# Nanobody edits against a pyridoxamine 5'-phosphate oxidase family protein

The target was a pyridoxamine 5'-phosphate oxidase family protein from Nitriliruptor sp.

Target sequence: MMHRAARTDHARSRDLASARHLGSAAPRLPSRTPNEAGGMGRLSMTSAELDGFFHEERVLRLATLDDEGWPAVAPVWFVWFDGAFWVWNLERAKRTPRLRAGTRCAFTVDAGVEYVELRGASGRLRATFIAEQDVPHEVRTGFSRKYLHTDEPLQPADHHAWIRFDPLTMASWDFRKQAA

Starting nanobody, numbered sequentially and not by an antibody scheme: EVQLQASGGGLVQAGGSLRLSCAASGRTSNRYATAWFRQAPGKEREFVTAINLVDGSTSYTDSVKGRFTISRDNAKNTVYLEMNSLKPEDTAVYYCATVVPDGPVKVEEEEEYNYWGQGTQVTVSS

Predicted complex (target, then binder):
């Protein structure tokens, strides 16, 4: 393995889920630039639905720009709290110096296999590195419960830094709403 | 941080058995998975087996399946490797390692692991 930042294959992270054996309409891309400006109307998630969605989903695909301007995308774990994504980021990840320098970043979180059940959210983010003493207890406990199945609050580690990602824009979709 | 102590190695005849222990101390609650790697003289360190400390799932390299069993004792923060039907090819220094990750982990990749114990020697004589 040449670089430790590459953690997973993207077999299941595509926005355009493969439609199989349904024979109906081709998949429609749910995320569009207008979504960032005004939402998707009746297919969008409400705030309550987004809160539930981000509580249940486990992987955020984080996009950053490398030194050559290429997008770099990697999966990270997160806790949704106080209207933001909280990531316990590995310091050695190649994205880390880019994020400290304030380079633009974006995200998607998605779920579903069959087209009619696809749902997700995407948008632009602002990253803020948070000192250990300022990390909310709820974030530490939430991370431990979500990913480590323990009530013990997540302890500081020398090789991790907390990043708060605030959405600057957000579009969402829930194709199950098409049937309603 | 997390400190790991590997023990239980020794000299055994082919066909024999050994049980290795990997005891964790310090900030043990953040651990996600523990693995055993081994390194024979003059060779690269290779994956042997791992246990996910959260869901209990296990993984084994093909050459040890059916002969080695990884397990854990939560009360002692210890992971065990039961090694049966040992072969001379199993001769190596065995290292345990644990990961405290920021996302999905490929448990077979040694680069994933943040904390490493000192090795314990296993020697299988013919």
């Amino acid at each position: 393995m040449m670089h430790r930042a590459a953690r997973t294959d993207h077999a299941r992270s595509r926005d355009l889920a493969s439609a199989r054996h349904l024979g109906s309409a081709a998949p429609r891309l749910p995320s569009r630039t207008p979504n960032e400006a005004g939402g998707m109307g009746r297919l969008s998630m409400t705030s309550a639905e987004l809160d539930g969605f981000f509580h249940e989903e486990r992987v955020l695909r984080l996009a950053t720009l490398d030194d050559e301007g290429w997008p770099a995308v990697a999966p990270v774990w997160f806790v949704w709290f106080d209207g933001a994504f909280w990531v316990w980021n590995l310091e050695r990840a190649k994205r880390t110096p880019r994020l400290r320098a304030g380079t633009r970043c974006a995200f998607t979180v998605d779920a579903g296999v069959e087209y009619v059940e696809l749902r997700g959210a995407s948008g632009r983010l602002r990253a803020t590195f948070i000192a250990e003493q300022d990390v909310p207890h709820e974030v530490r406990t939430g991370f431990s419960r979500k990913y480590l199945h323990t009530d013990e609050p997540l302890q500081p580690a020398d090789h991790h830094a907390w990043i708060r990602f605030d959405p600057l824009t957000m579009a969402s979709w829930d194709f199950r709403k098409q049937a309603a | 941080e997390v400190q790991l102590q590997a023990s239980g190695g020794g000299l055994v005849q082919a066909g024999g058995s050994l049980r290795l222990s990997c005891a964790a101390s310090g900030r043990t609650s953040n651990r996600y998975a523990t693995a055993w790697f081994r390194q024979a003289p003059g060779k690269e360190r290779e994956f042997v087996t791992a246990i996910n400390l959260v869901d209990g799932s296990t993984s084994y390299t093909d050459s040890v399946k059916g002969r080695f069993t990884i397990s854990r004792d939560n009360a002692k923060n210890t992971v065990y490797l039961e090694m049966n039907s040992l072969k001379p090819e199993d001769t190596a220094v065995y290292y345990c390692a644990t990961v405290v990750p920021d996302g999905p982990v490929k448990v077979e990749e040694e680069e994933e692991y943040n904390y490493w114990g000192q090795g314990t020697q296993v020697t299988v004589s013919s």

All structures were computer-generated, and all effects on binding were predicted from them, not measured.

1. When Y115E was put into the starting binder, which served as the first reference, predicted affinity stayed about the same. In CDR3, the tyrosine had only grazed target A157, whereas the glutamate hydrogen-bonded to target H159. The new bond brought no clear benefit, and the edit was not kept.

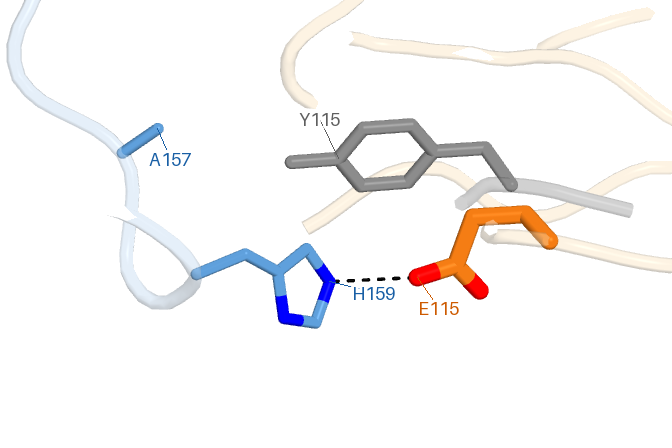
Y115E near target A157 and H159, with the old side chain gray, the new one orange and target residues blue. Only one of the repeated predictions is pictured each time, with dashes for its possible hydrogen bonds; the text goes by what most predictions agree on, which may be fewer bonds.

2. K106F was predicted to leave the binder holding the target far less tightly. Neither residue at this CDR3 position made a lasting contact with the target, and binder N114 even gained packing against target H159. The contacts did not explain the loss, and the lysine stayed.

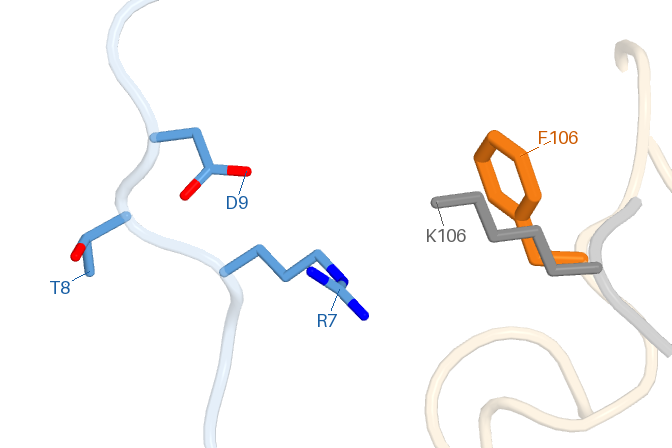
K106F with target R7, T8 and D9.

3. The computed outcome of V54Y was a large loss of binding. The CDR2 valine had rested against target L148 and H149, but with tyrosine the binder could not be placed reliably. A spot suited to a small hydrophobic group may have lacked room for an aromatic ring. The reference was unchanged.

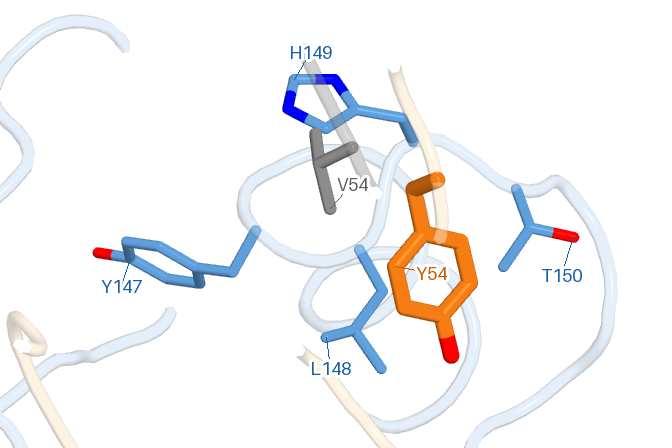
V54Y with target Y147, L148, H149 and T150.

4. The sequence containing P101L was predicted to bind much more loosely and was set aside. Leucine still lay against target W77, as the CDR3 proline had, but the binder shifted. Binder D102 lost its backbone hydrogen bond with target W77 while gaining contacts with W88 and H160, and binder N30 lost its packing against target L154 and its hydrogen bond to Q155. Proline's rigid ring probably helped hold the loop in register.

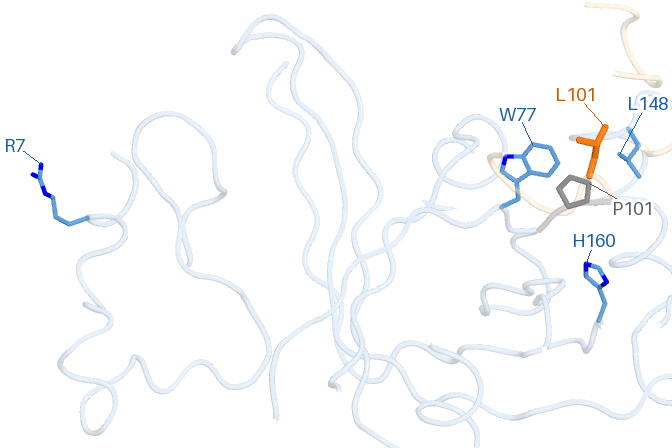
P101L with target R7, W77, L148 and H160.

5. With D102Y in the binder, predicted affinity fell sharply. The CDR3 aspartate had formed salt bridges with target R7 and R95, nestled against N89 and L90, and hydrogen-bonded to the backbones of W77 and L90. The variant had no dependable binding position and was dropped. A bulky, neutral ring presumably could not replace a small acid near these arginines.

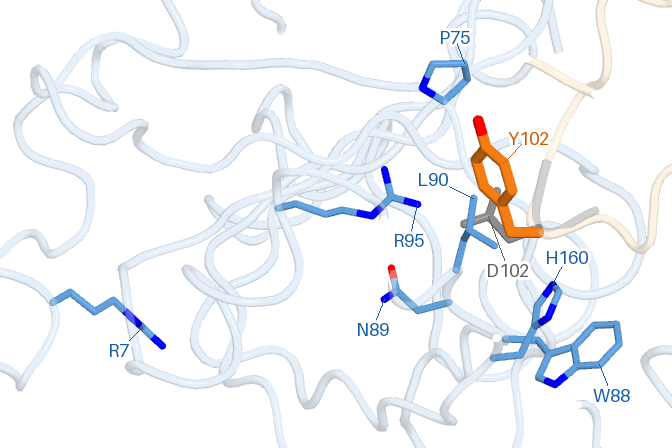
D102Y with target R7, N89, L90, R95 and their neighbours.

6. G103I was expected to leave the binder far more weakly bound. The CDR3 glycine had only brushed target R7, P75, V76 and W77, yet isoleucine gave no convincing complex. The loop may have needed glycine's small size or the backbone angles it allows, and glycine was retained.

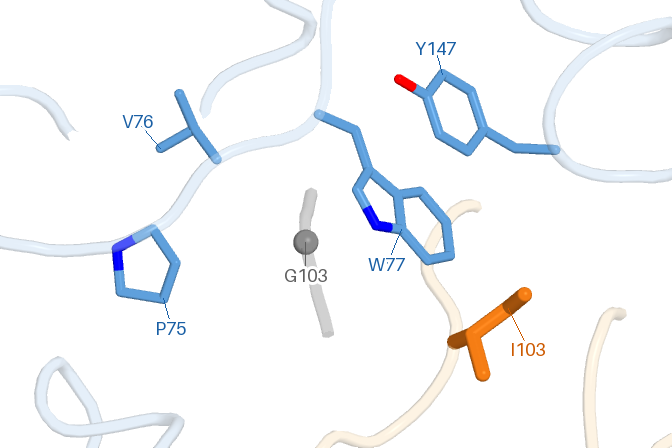
G103I laid onto the reference pose, with target P75, V76, W77 and Y147.

7. The predicted result of S29A+D102R+Y115G was a large loss, and no edit was kept. In the reference, S29 in CDR1 had hydrogen-bonded to target E152, while binder Y115 had made only slight contact. The variant could not be positioned with confidence. Reversing the charge of binder D102 beside target R7 and R95 was a plausible cause, though this variant did not isolate it.

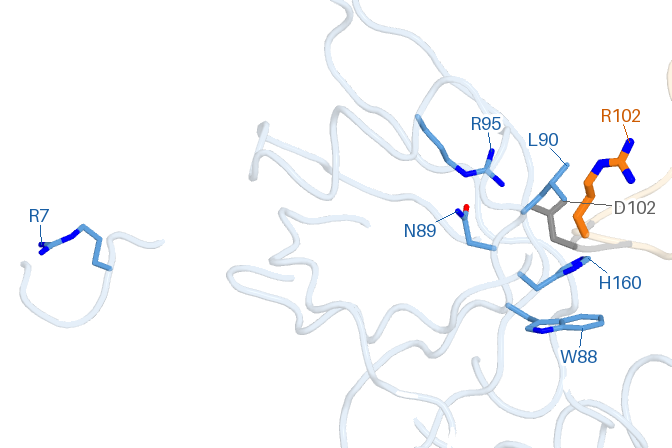
D102R with target R7, W88, N89, L90, R95 and H160.

8. The sequence containing N114D bound more tightly in the prediction and became the reference. The CDR3 asparagine had skimmed target L90, R92 and H160, whereas aspartate formed salt bridges with target R4 and R92. The two side chains are nearly the same size, so the gain probably came from placing a negative charge beside a basic patch.

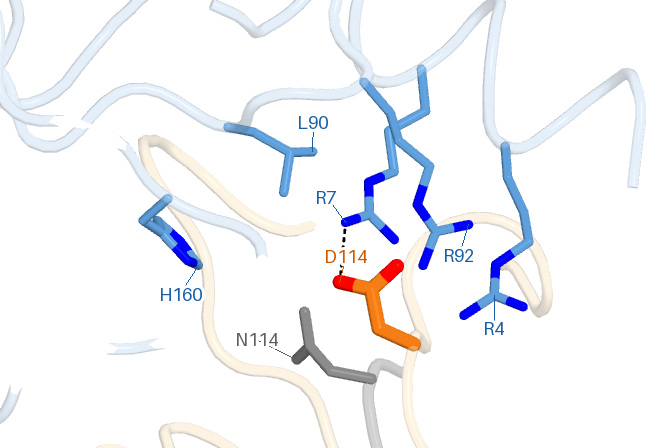
N114D with target R4, R7, L90, R92 and H160.

9. When N30Q+A33V+V100I was added, predicted affinity rose, and all three edits joined N114D in the reference. In CDR1, the longer Q30 kept the packing against target L154 and the hydrogen bond to the Q155 backbone, and leaned on L148 and Q155 in place of W88. Binder position 33 had no persistent contact before or after. In CDR3, I100 preserved valine's contacts with target W88 and H160. Binder D114 also gained target H159, while binder P104 lost target W77. No single edit could be credited.

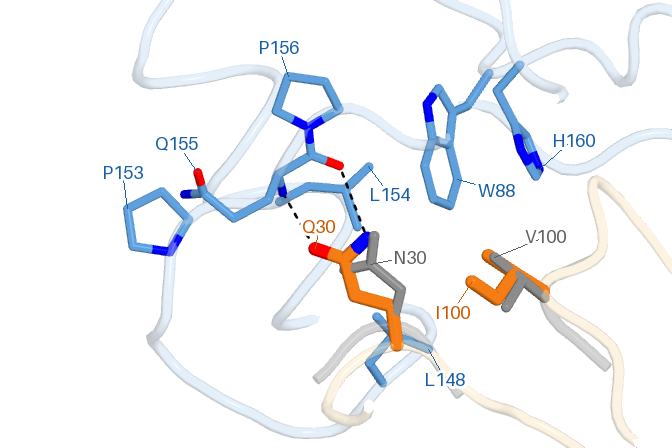
N30Q+V100I with target W88, L148, L154, Q155, H160 and their neighbours.

10. R27Y+V99P+P104L was predicted to leave binding much weaker and was discarded. Beforehand, R27 in CDR1 had hydrogen-bonded to the backbone of target P156, while in CDR3, V99 had grazed target R92 and P104 had sat against target P75. No reliable arrangement emerged afterwards. Adding one proline and removing another may have reshaped CDR3, but the edits' effects could not be separated.

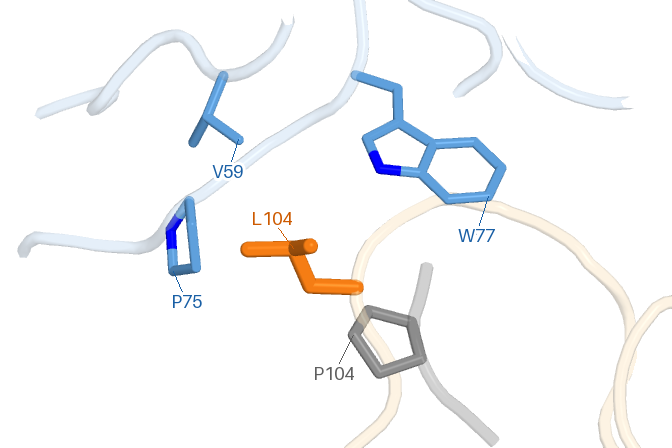
P104L with target V59, P75 and W77.

11. The computed outcome of I100E was improved binding, and this variant became the reference. Glutamate kept the packing against target W88 and the hydrogen bond from its own backbone to target H160, though it no longer packed against that histidine. In CDR1, R27 gained contacts with target Q155 and A157, and Q30 with target W88. No new salt bridge appeared, so the benefit may have come from better seating of CDR1.

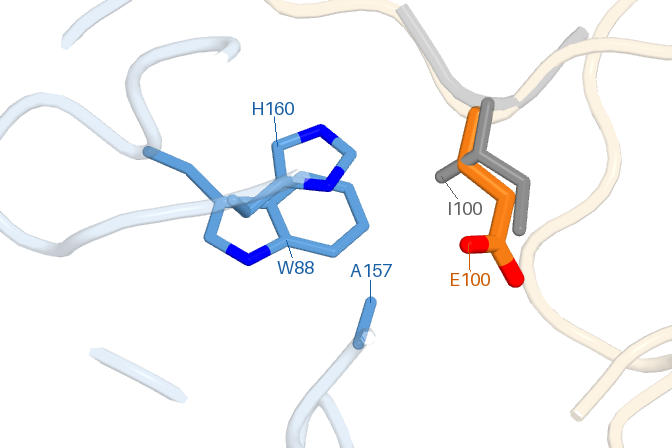
I100E with target W88, A157 and H160.

12. The sequence containing V99W was predicted to bind more loosely and was not kept. Valine had made glancing contact with target R92, and the much larger tryptophan still only brushed L90 and R92. Binder E112 gained a salt bridge to target R92, but binder D114 stopped packing against that arginine, and binder Q30 lost target W88. The added bulk seemed to disturb other contacts for little return.

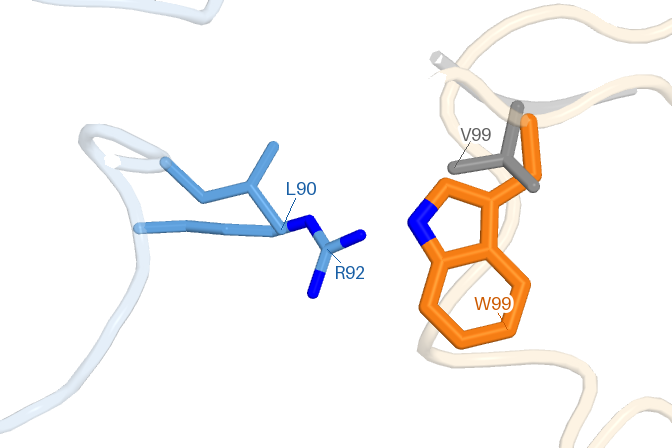
V99W with target L90 and R92.

13. When Q30M was introduced, modelled affinity fell steeply. Glutamine had touched target W88, L148, L154 and Q155 and hydrogen-bonded to the Q155 backbone, whereas methionine held no stable contact. Methionine has similar reach but no amide, which suggested that the hydrogen bond secured the side chain among these residues. Glutamine stayed.

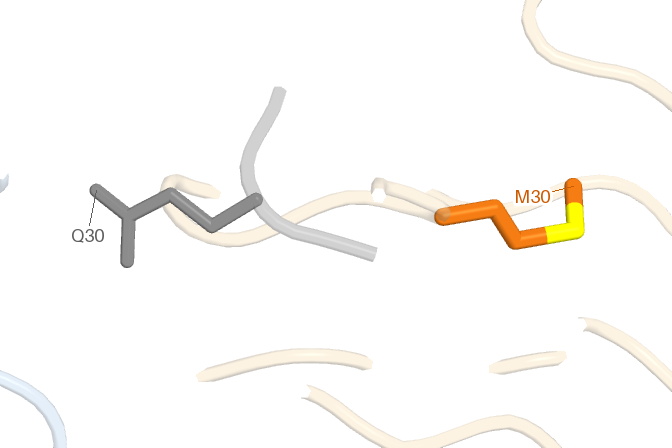
Q30M with the old binder laid onto the new pose and no target residue near enough to draw.

14. S29Y+Y32P+Y115L was expected to leave the binder far less tightly bound, and the reference stood. Binder Y29 reached target E152 and the P153 backbone, where serine had by now only grazed L148. However, position 32 in CDR1 traded target W77 for L148, and position 115 lost target H159. Binder P104 gained target V59 and W77, while binder R27 lost target A157 and binder D114 lost its packing and salt bridge with target R92. The losses apparently outweighed the gains, with no one edit shown to be responsible.

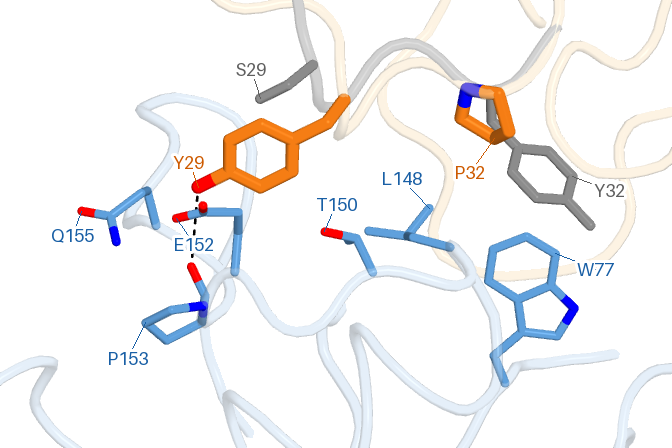
S29Y+Y32P with the old binder laid onto the new pose, near target W77, L148, E152 and P153.

15. The predicted result of P101R+D102E+Y113F was a large loss, and the variant was dropped. These CDR3 positions had supplied proline's contact with target W77, aspartate's network including target R95, and tyrosine's light touch on target R92. The edited binder had no trustworthy placement. Keeping an acid at 102 was not sufficient in this combination, though the glutamate itself could not be blamed.

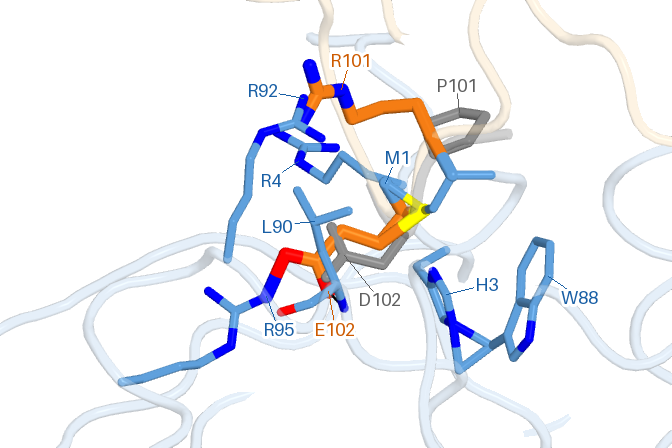
P101R+D102E with target R4, W88, L90, R92, R95 and their neighbours.

16. The sequence containing E111D was predicted to bind about as tightly as the reference, which remained in place. Both CDR3 residues hydrogen-bonded to target R92 through their own backbone, which probably explained why a shorter side chain mattered little.

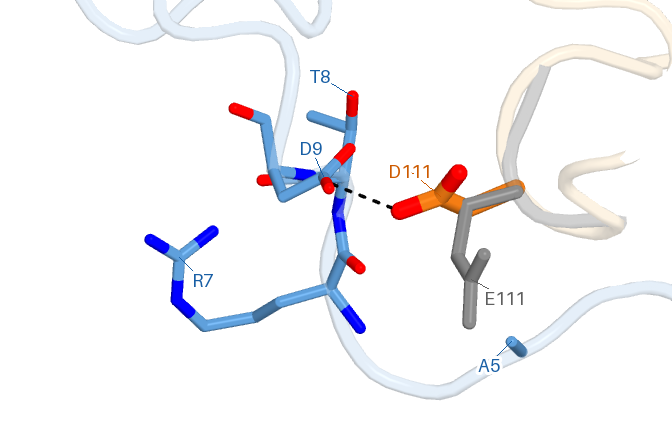
E111D with the old binder laid onto the new pose, near target A5, R7, T8 and D9.

17. With E100D in the binder, predicted affinity dropped greatly, and glutamate was retained. Aspartate kept the contact with target W88 and the backbone hydrogen bond to target H160, but binder Q30 lost its packing against W88. Since the charge was unchanged, side-chain length seemed to matter, although the contacts hardly explained so large a drop.

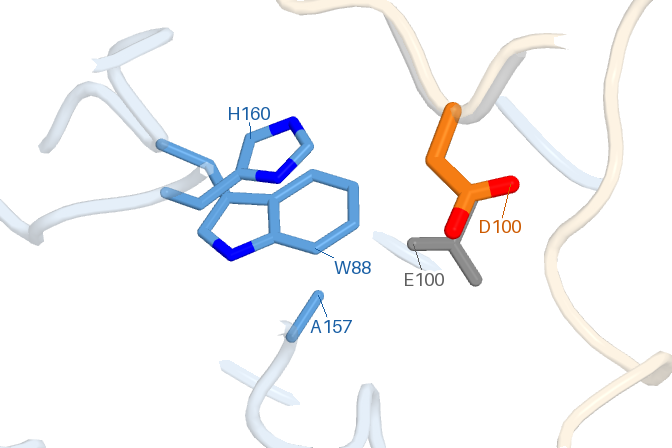
E100D with target W88, A157 and H160.

The best design was variant 11, carrying N30Q+A33V+V100E+N114D relative to the start. It was predicted to bind far better than the starting nanobody, with a confidently modelled interface.

Final sequence: EVQLQASGGGLVQAGGSLRLSCAASGRTSQRYVTAWFRQAPGKEREFVTAINLVDGSTSYTDSVKGRFTISRDNAKNTVYLEMNSLKPEDTAVYYCATVEPDGPVKVEEEEEYDYWGQGTQVTVSS

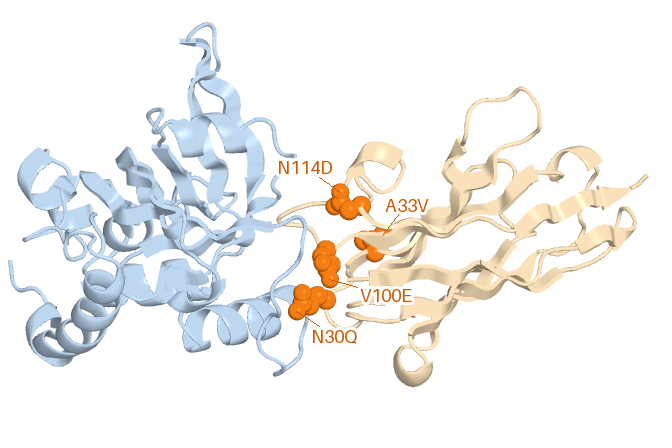
The final complex, with the target pale blue, the binder pale orange and the side chains of N30Q+A33V+V100E+N114D as orange spheres.

The predictions favored a binder anchored by CDR3. They preferred glutamate at 100, over isoleucine or aspartate, against target W88, followed by proline at 101 against target W77, aspartate at 102 facing target R95, and glycine at 103. An aspartate at 114 suited target R92. Outside CDR3, they favored glutamine at 30, whose amide could reach the backbone of target Q155, and a compact valine at 54 against target L148 and H149. Binder R27, Y32 and P104 also supported the interface but were changed only in combinations. Positions 111 and 115 tolerated the single acidic edits tried.

The predictions argued against added bulk at binder positions 54, 99, 102 and 103, against replacing P101, and against exchanging the amide at 30 for a hydrophobic group. K106F also suggested caution in assuming that a residue without target contacts is free to change.